Engineer: The target is an ArnR1-like winged helix-turn-helix domain-containing protein from Archaeoglobaceae, possibly just one domain of it: MEKVKMYKSVTHYGSFKILCILANQPARFTEIMFKSELSPSVLNKLLKDLMSLDILAKDGNNKYYLTKKGERILELLLQLYDSI

The starting binder is a 122-residue nanobody: EVQLVESGGGLVQPGRSLTLSCAASGFTLSNRPMGWYRQAPGKQRELVALIVGSLTKYADSVKGRFTISRDNAKNSIYLQMNSLRPEDTALYYCAKLELIGPDPNDVDVDYWGQGTQVTVSS

Co-folded model of the target and the binder:
Amino acid sequence: MEKVKMYKSVTHYGSFKILCILANQPARFTEIMFKSELSPSVLNKLLKDLMSLDILAKDGNNKYYLTKKGERILELLLQLYDSI
Amino acid sequence: EVQLVESGGGLVQPGRSLTLSCAASGFTLSNRPMGWYRQAPGKQRELVALIVGSLTKYADSVKGRFTISRDNAKNSIYLQMNSLRPEDTALYYCAKLELIGPDPNDVDVDYWGQGTQVTVSS
Repeated sequence: MEKVKMYKSVTHYGSFKILCILANQPARFTEIMFKSELSPSVLNKLLKDLMSLDILAKDGNNKYYLTKKGERILELLLQLYDSI
Repeated sequence: EVQLVESGGGLVQPGRSLTLSCAASGFTLSNRPMGWYRQAPGKQRELVALIVGSLTKYADSVKGRFTISRDNAKNSIYLQMNSLRPEDTALYYCAKLELIGPDPNDVDVDYWGQGTQVTVSS
């Protein structure tokens, strides 16, 4: 796995939006798409990348949720955002 | 159904401390966004403190004196209020928040508690 690809996916603003949505509650694809205002193709790509990095996962009800790694990544992104 | 029940308010003298508690039911607190607000007589309700995961933020007027914390085992958040001043007199509300975007200050309130009164006077 290329580190540059991983970094680009994690730092994508759409990924930041996805993580913020999932911080509020687990959510299905259509709910994330509606709240994030991401296109289906962009959302699908970002979700696949974030799942491959173990930042988020899917439960038995097709709801995406933050893993413990995902919660830490979100916290770092929020701290970075707050520092600017 | 979501419920937020505040407790720990009361009448205290200036310079003293007080701890507010907020017990949540109807959802698991986890790392979800939560906050404390207050409303003084004749004023608008204002954010006092918020917590998202381990990130905490405070109103300038309380920074260094108040501390928000979370205890997931008790499904509760707390507000430790030190060095209380008469201007801290207000009805304090627990709130379940929703992040609108990446700015942790940019939140909507999902649910309000009923409030607990804090009165600081001689």

Where do they meet?

Analyst: On a mostly helical surface. All structures here are models, and the binding outcomes are predicted from them rather than measured. Numbering runs sequentially along each chain, without an antibody scheme.

In the binder's CDR1 loop, Asn31 hydrogen-bonds to target Glu71. In CDR2, Val52 and Leu55 rest against target Leu78, Ser54 hydrogen-bonds to target Glu75, and Lys57 forms a salt bridge with target Asp82. In CDR3, Glu98 meets target Asn24, while Leu99 covers target Cys20 and makes a backbone hydrogen bond to that same Asn24. Binder Pro102 sits against target Tyr13, Phe16 and Tyr81, with binder Asp103 also on Tyr81.

Engineer: What does Pro33His + Leu99Ile do, in CDR1 and CDR3?

Analyst: It ranks lower. Pro33 originally grazes target Ala23 and Asn24, and Leu99 engages target Cys20 and Asn24. The variant cannot be placed reliably on the target, so its contacts are unknown, and neither change can be singled out.

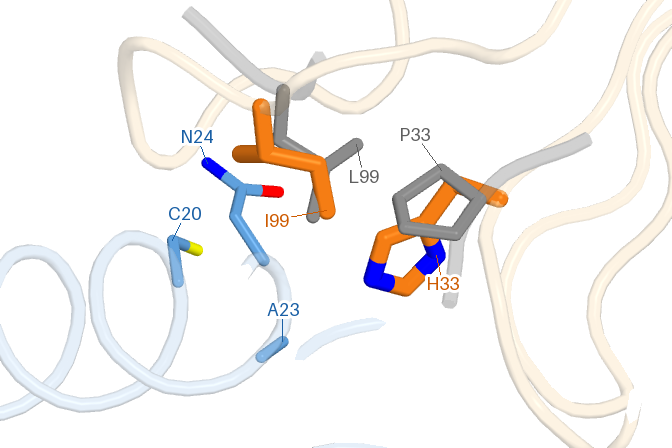
Pro33His + Leu99Ile near target Cys20, Ala23 and Asn24, with old side chains gray, new ones orange and target residues blue. Throughout, dashed lines are the polar contacts of just the one model drawn; the discussion ignores those that don't recur across predictions.

Engineer: And Glu98Asn, in CDR3?

Analyst: The ranking is about the same, so the starting design stays. Both side chains lie against target Asn24, suggesting that this contact needs no negative charge.

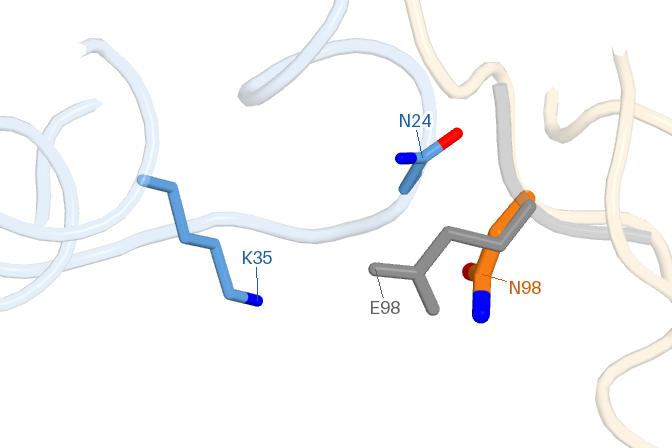
Glu98Asn beside target Asn24 and Lys35.

Engineer: How does Pro33Ala fare?

Analyst: It comes out level and is not kept. Proline's light touch on target Ala23 and Asn24 gives way to no consistent contact, so the ring probably contributes little at this stage.

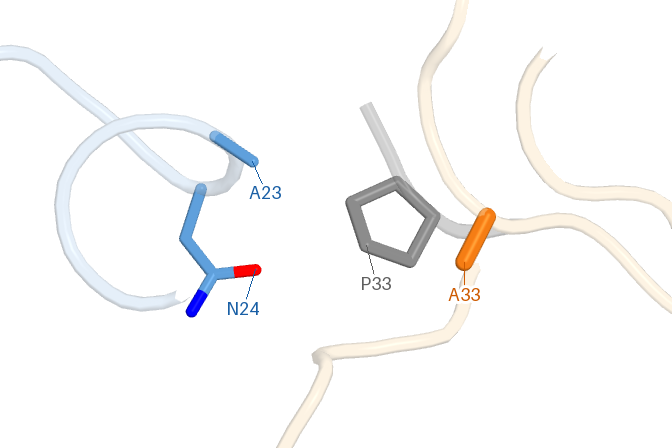
Pro33Ala near target Ala23 and Asn24.

Engineer: What about Leu55Tyr, in CDR2?

Analyst: It is predicted to stabilize the complex greatly and becomes the best design so far. Where leucine meets only target Leu78, tyrosine spans Leu78, Gln79 and Asp82. Binder Pro33 also settles against target Ala23, although binder Ser54 loses a hydrogen bond to target Glu75 and binder Lys57 loses its packing against Asp82. A broad ring with a polar tip plausibly suits this patch, where a hydrophobic residue lies among polar ones.

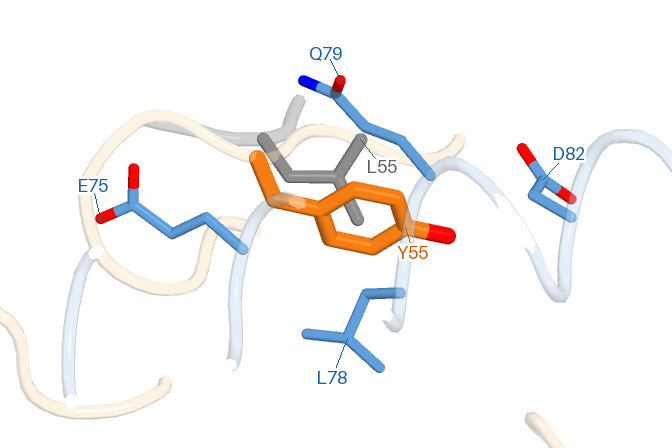
Leu55Tyr with target Glu75, Leu78, Gln79 and Asp82.

Engineer: From there, what comes of Asn31His + Tyr55Val?

Analyst: That pair ranks far lower. His31 keeps asparagine's hydrogen bond to target Glu71, adds one to the backbone of target Ala23, and reaches target Leu66. Val55 still meets target Leu78 and Gln79 but loses Asp82. Losing the ring may outweigh the new contacts, though this round does not separate the changes.

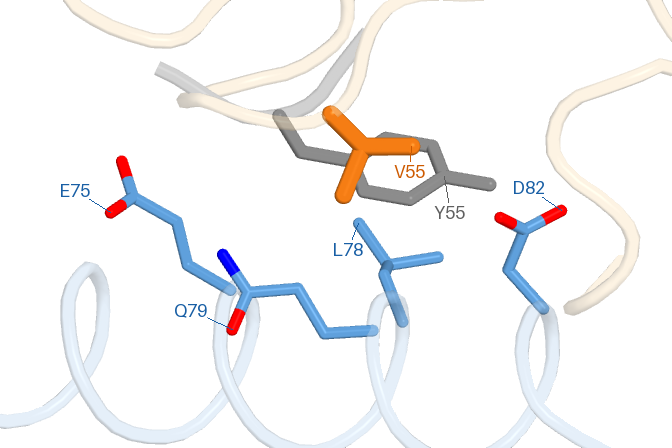
Tyr55Val with target Glu75, Leu78, Gln79 and Asp82.

Engineer: And Ser54Lys + Tyr55Gln, side by side in CDR2?

Analyst: The prediction is strong destabilization. Beforehand, Ser54 makes a backbone hydrogen bond to target Glu75, and Tyr55 covers target Leu78, Gln79 and Asp82. Afterward there is no trustworthy binding arrangement to inspect. Tyrosine's removal is again a suspect, but lysine may contribute.

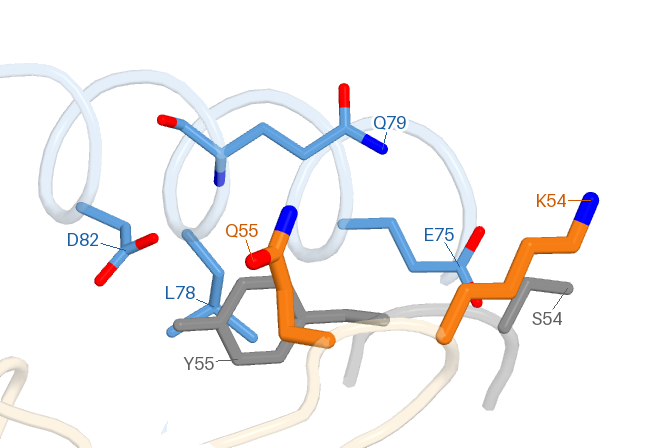
Ser54Lys + Tyr55Gln near target Glu75, Leu78, Gln79 and Asp82.

Engineer: What happens with Gly53Phe, in the same loop?

Analyst: It ranks higher and is carried forward with Tyr55. Glycine only brushes target Glu75, whereas phenylalanine lies against target Ala23, Leu66, Glu71 and Glu75. The ring probably fills vacant space lined by nonpolar side chains and the carbon stems of the glutamates. Binder Asn31 loses its hold on Glu71, while binder Glu98 gains a hydrogen bond to target Asn24.

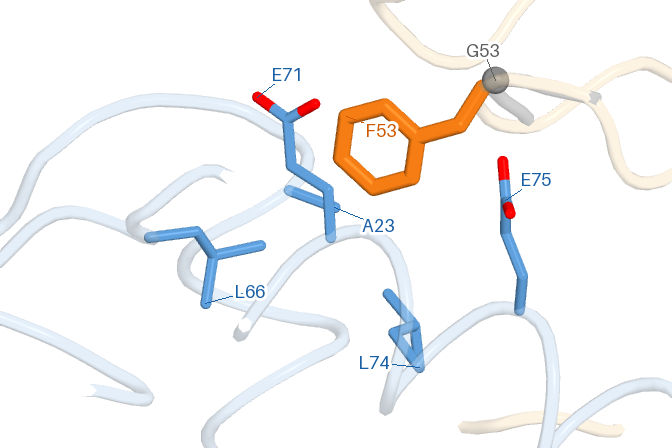
Gly53Phe among target Ala23, Leu66, Glu71, Leu74 and Glu75.

Engineer: How about Asp103Ser, in CDR3?

Analyst: Predicted stability is essentially unchanged, so aspartate stays. Either residue only skims target Tyr81. A hydrogen bond appears between binder Arg32 and the backbone of target Asn24, without evident benefit.

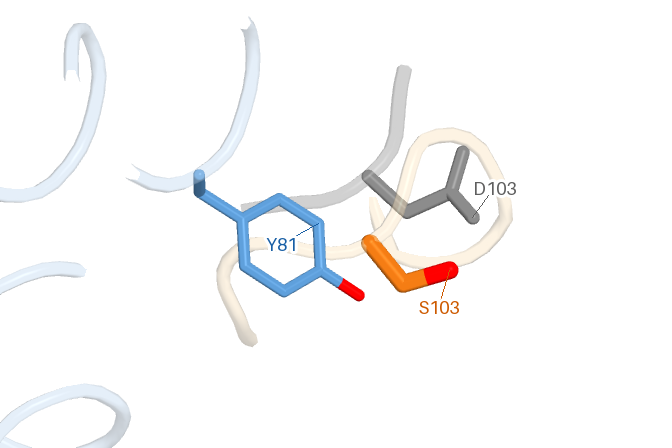
Asp103Ser beside target Tyr81.

Engineer: What does Val52Lys + Gly101Ile give, across CDR2 and CDR3?

Analyst: A far lower rank. Valine's contact with target Leu78 disappears, and lysine finds no steady partner. Ile101 meets target Lys17, Cys20 and Ile21, where glycine hardly reaches Cys20. However, the binder shifts, and its Tyr55 leaves target Leu78 and Gln79. A long, charged side chain at a hydrophobic contact could be responsible, as could bulk in place of glycine.

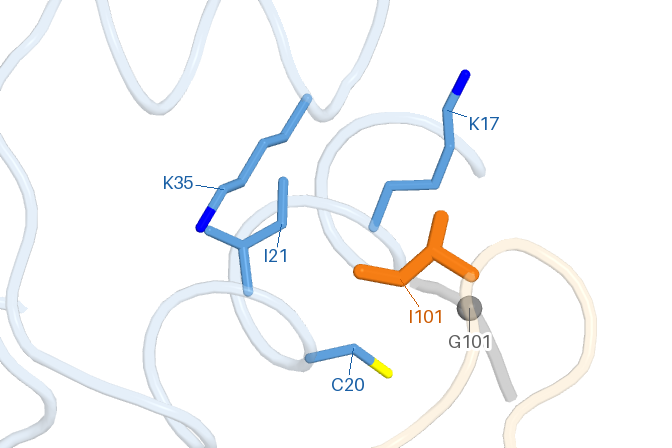
Gly101Ile with target Lys17, Cys20, Ile21 and Lys35.

Engineer: And Ser54Arg + Asp103Ser?

Analyst: Together they are predicted to stabilize the complex, and both join the best design so far. Position 54 keeps its backbone hydrogen bond to target Glu75, and position 103 remains marginal, now grazing target Tyr13 as well as Tyr81. Since Asp103Ser alone is neutral, arginine is the likelier contributor. The contacts do not explain the gain, though longer-range attraction to this acidic stretch of helix is possible.

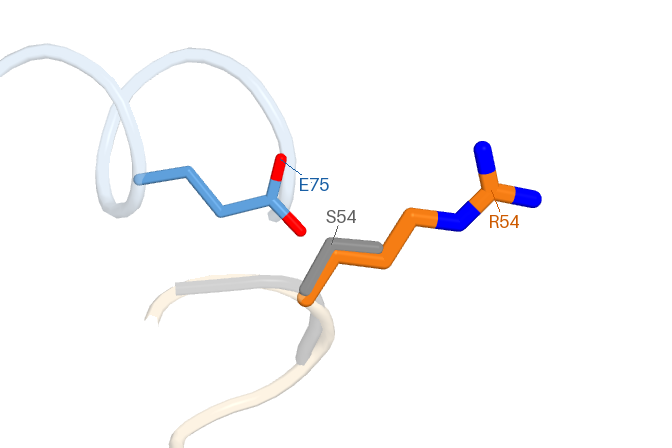
Ser54Arg beside target Glu75.

Engineer: What is the effect of Val52Tyr + Gly101Gln?

Analyst: It is predicted to destabilize the complex sharply. Tyr52 keeps valine's contact with target Leu78 and adds Ala23 and Leu74, while Gln101 leans on target Lys17, which glycine only brushes. Binder Phe53, meanwhile, loses target Ala23, Leu66 and Leu74. The two rings seem to compete for one space, though losing glycine's flexibility may also matter.

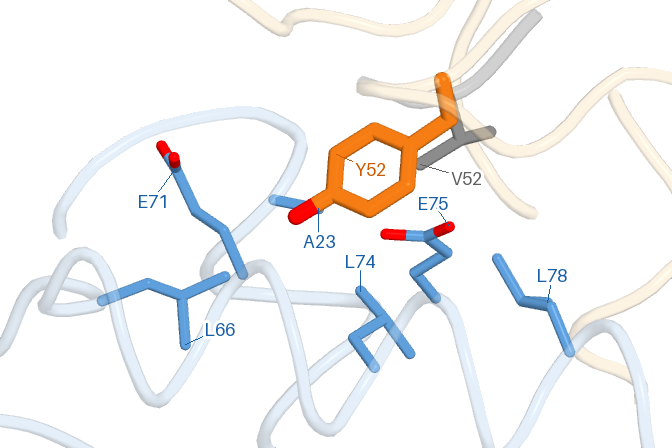
Val52Tyr among target Ala23, Leu66, Glu71, Leu74, Glu75 and Leu78.

Engineer: Where does Lys57Thr, in CDR2, land?

Analyst: It ranks lower. Lysine lies against target Asp82 and forms a salt bridge with it, while the short, neutral threonine offers only a hydrogen bond. The charge pairing appears worth keeping.

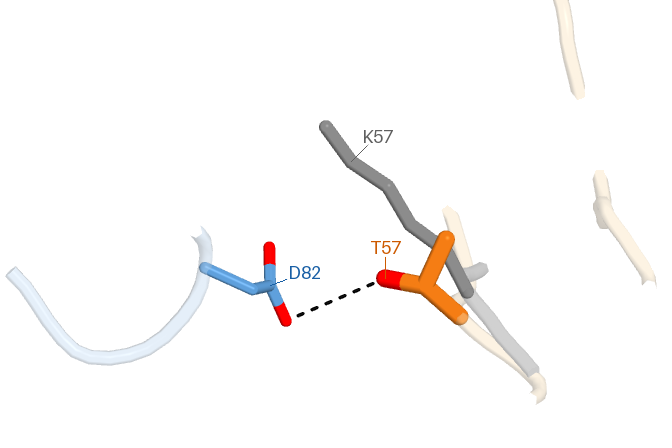
Lys57Thr beside target Asp82.

Engineer: And Leu99Tyr, in CDR3?

Analyst: That is predicted to destabilize the complex. Tyrosine retains leucine's contact with target Cys20 and its backbone hydrogen bond to target Asn24, and binder Ile100 even gains target Ile21. The contacts leave the drop unexplained; the larger ring may simply fit less comfortably.

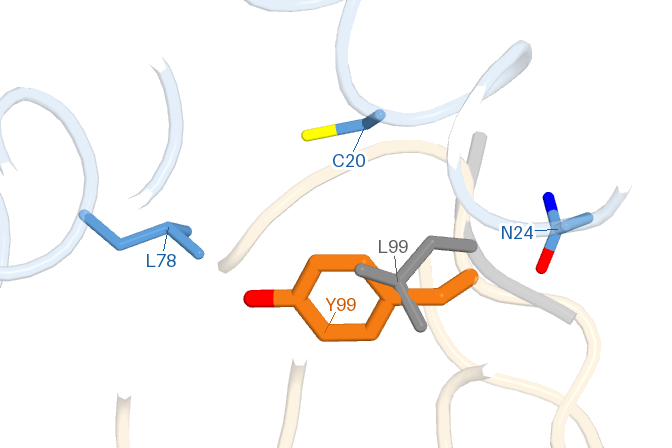
Leu99Tyr with target Cys20, Asn24 and Leu78.

Engineer: What does Arg32His do in CDR1?

Analyst: The rank holds steady, and arginine stays. Both residues hydrogen-bond to the backbone of target Asn24, and histidine also rests against that residue. A full positive charge seems unnecessary here.

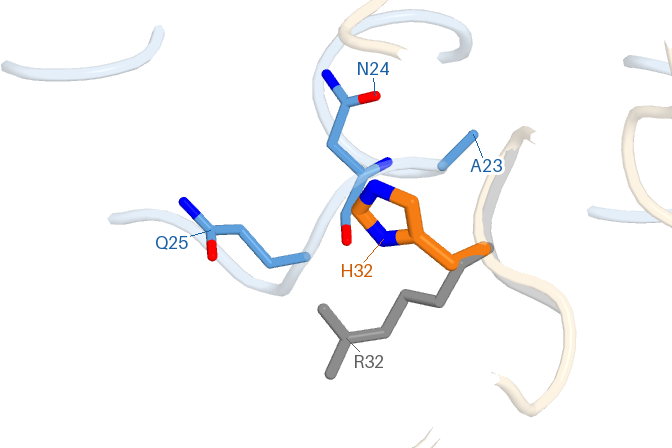
Arg32His near target Ala23, Asn24 and Gln25.

Engineer: How does Phe53Leu compare?

Analyst: It ranks about equally, so phenylalanine remains. Leucine keeps target Glu71, Leu74 and Glu75 but gives up Ala23 and Leu66. Hydrophobic bulk against that helix probably matters more than an aromatic ring.

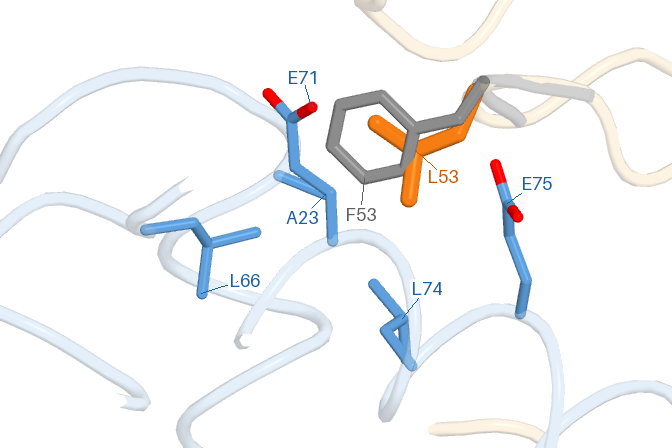
Phe53Leu among target Ala23, Leu66, Glu71, Leu74 and Glu75.

Engineer: What about Arg54Ser + Tyr55Leu, restoring both starting residues?

Analyst: The pair ranks far lower. Serine keeps the backbone hydrogen bond to target Glu75 and adds another, and leucine meets target Glu75, Leu78 and Gln79, just as tyrosine does. Those contacts do not account for the loss. Nearby, however, binder Pro33 and Phe53 leave target Ala23, and binder Val52 leaves target Leu78. Arg54, Tyr55 or both may help seat their neighbors.

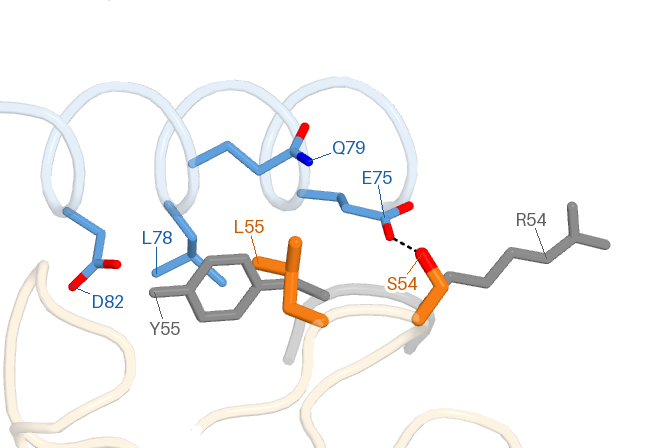
Arg54Ser + Tyr55Leu with target Glu75, Leu78, Gln79 and Asp82.

Engineer: And Leu97Trp, near the start of CDR3?

Analyst: Strong destabilization is predicted. Both residues scarcely reach target Asn24, so target contacts offer no explanation. Tryptophan's bulk might disturb the binder's own loop.

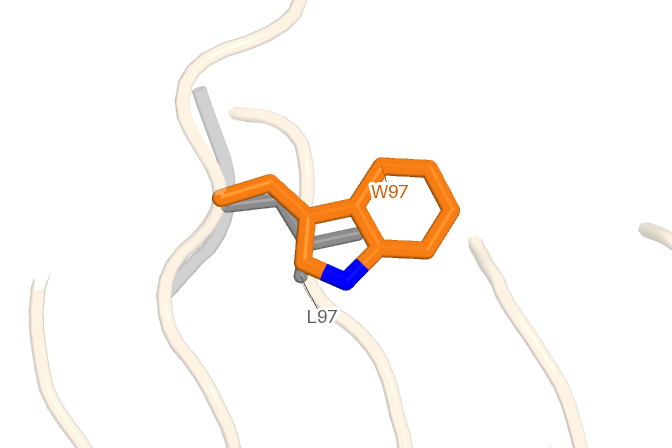
Leu97Trp, with no target residue close enough to draw.

Engineer: How does Phe53Tyr + Pro102Met fare?

Analyst: It ranks far below the best design so far. Tyr53 meets the same target residues as phenylalanine, but Met102 only skims target Tyr13, Phe16 and Tyr81, where proline nestles. Binder Pro33 also loses target Ala23, while binder Ser103 and Pro104 move against target Tyr81. Proline's rigid ring often stacks well on aromatic faces, so its loss is a plausible cause, although the added hydroxyl at 53 cannot be excluded.

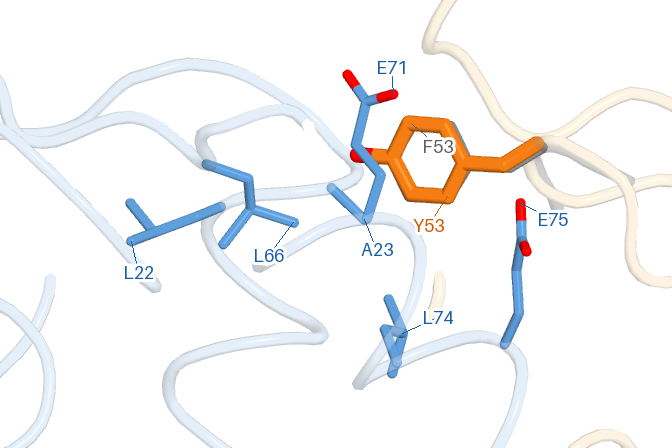
Phe53Tyr among target Leu22, Ala23, Leu66, Glu71, Leu74 and Glu75.

Engineer: Which design is best overall?

Analyst: The one carrying Gly53Phe + Ser54Arg + Leu55Tyr + Asp103Ser. It ranks far higher than the start, and its interface is predicted with confidence: EVQLVESGGGLVQPGRSLTLSCAASGFTLSNRPMGWYRQAPGKQRELVALIVFRYTKYADSVKGRFTISRDNAKNSIYLQMNSLRPEDTALYYCAKLELIGPSPNDVDVDYWGQGTQVTVSS

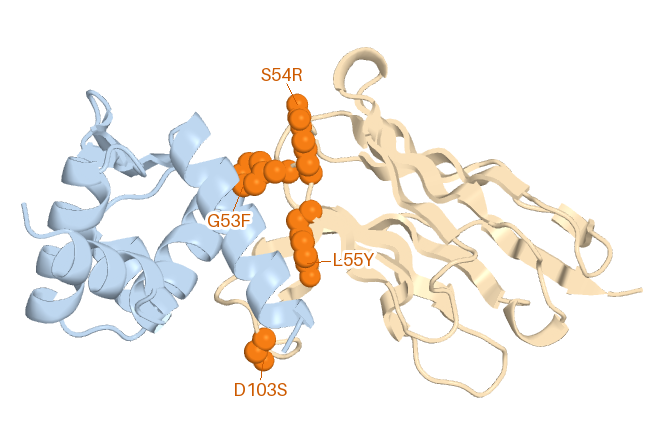
The whole final complex, with the target pale blue, the binder pale orange and the side chains that differ from the start as orange spheres.

Engineer: So what does this target want from a binder?

Analyst: The predictions favor a CDR2 fitted closely to the target helix running from Glu71 to Asp82. That means a compact valine at binder position 52 against target Leu78, a sizeable hydrophobic residue such as phenylalanine or leucine at 53, probably arginine at 54, and lysine at 57 to pair with target Asp82. Tyrosine at 55, across target Leu78 and Gln79, brings the largest predicted gain.

In CDR3, they favor leucine at 99 against target Cys20 and, less certainly, proline at 102 against the target's aromatic cluster. Binder positions 32, 33, 98 and 103 each tolerate a smaller residue. The predictions argue against large aromatics at 97 or 99, enlarging 52 and 101 together, and giving up the salt bridge at 57. Extra contacts appear to be a poor trade when they pull binder Phe53 or Tyr55 off their target partners.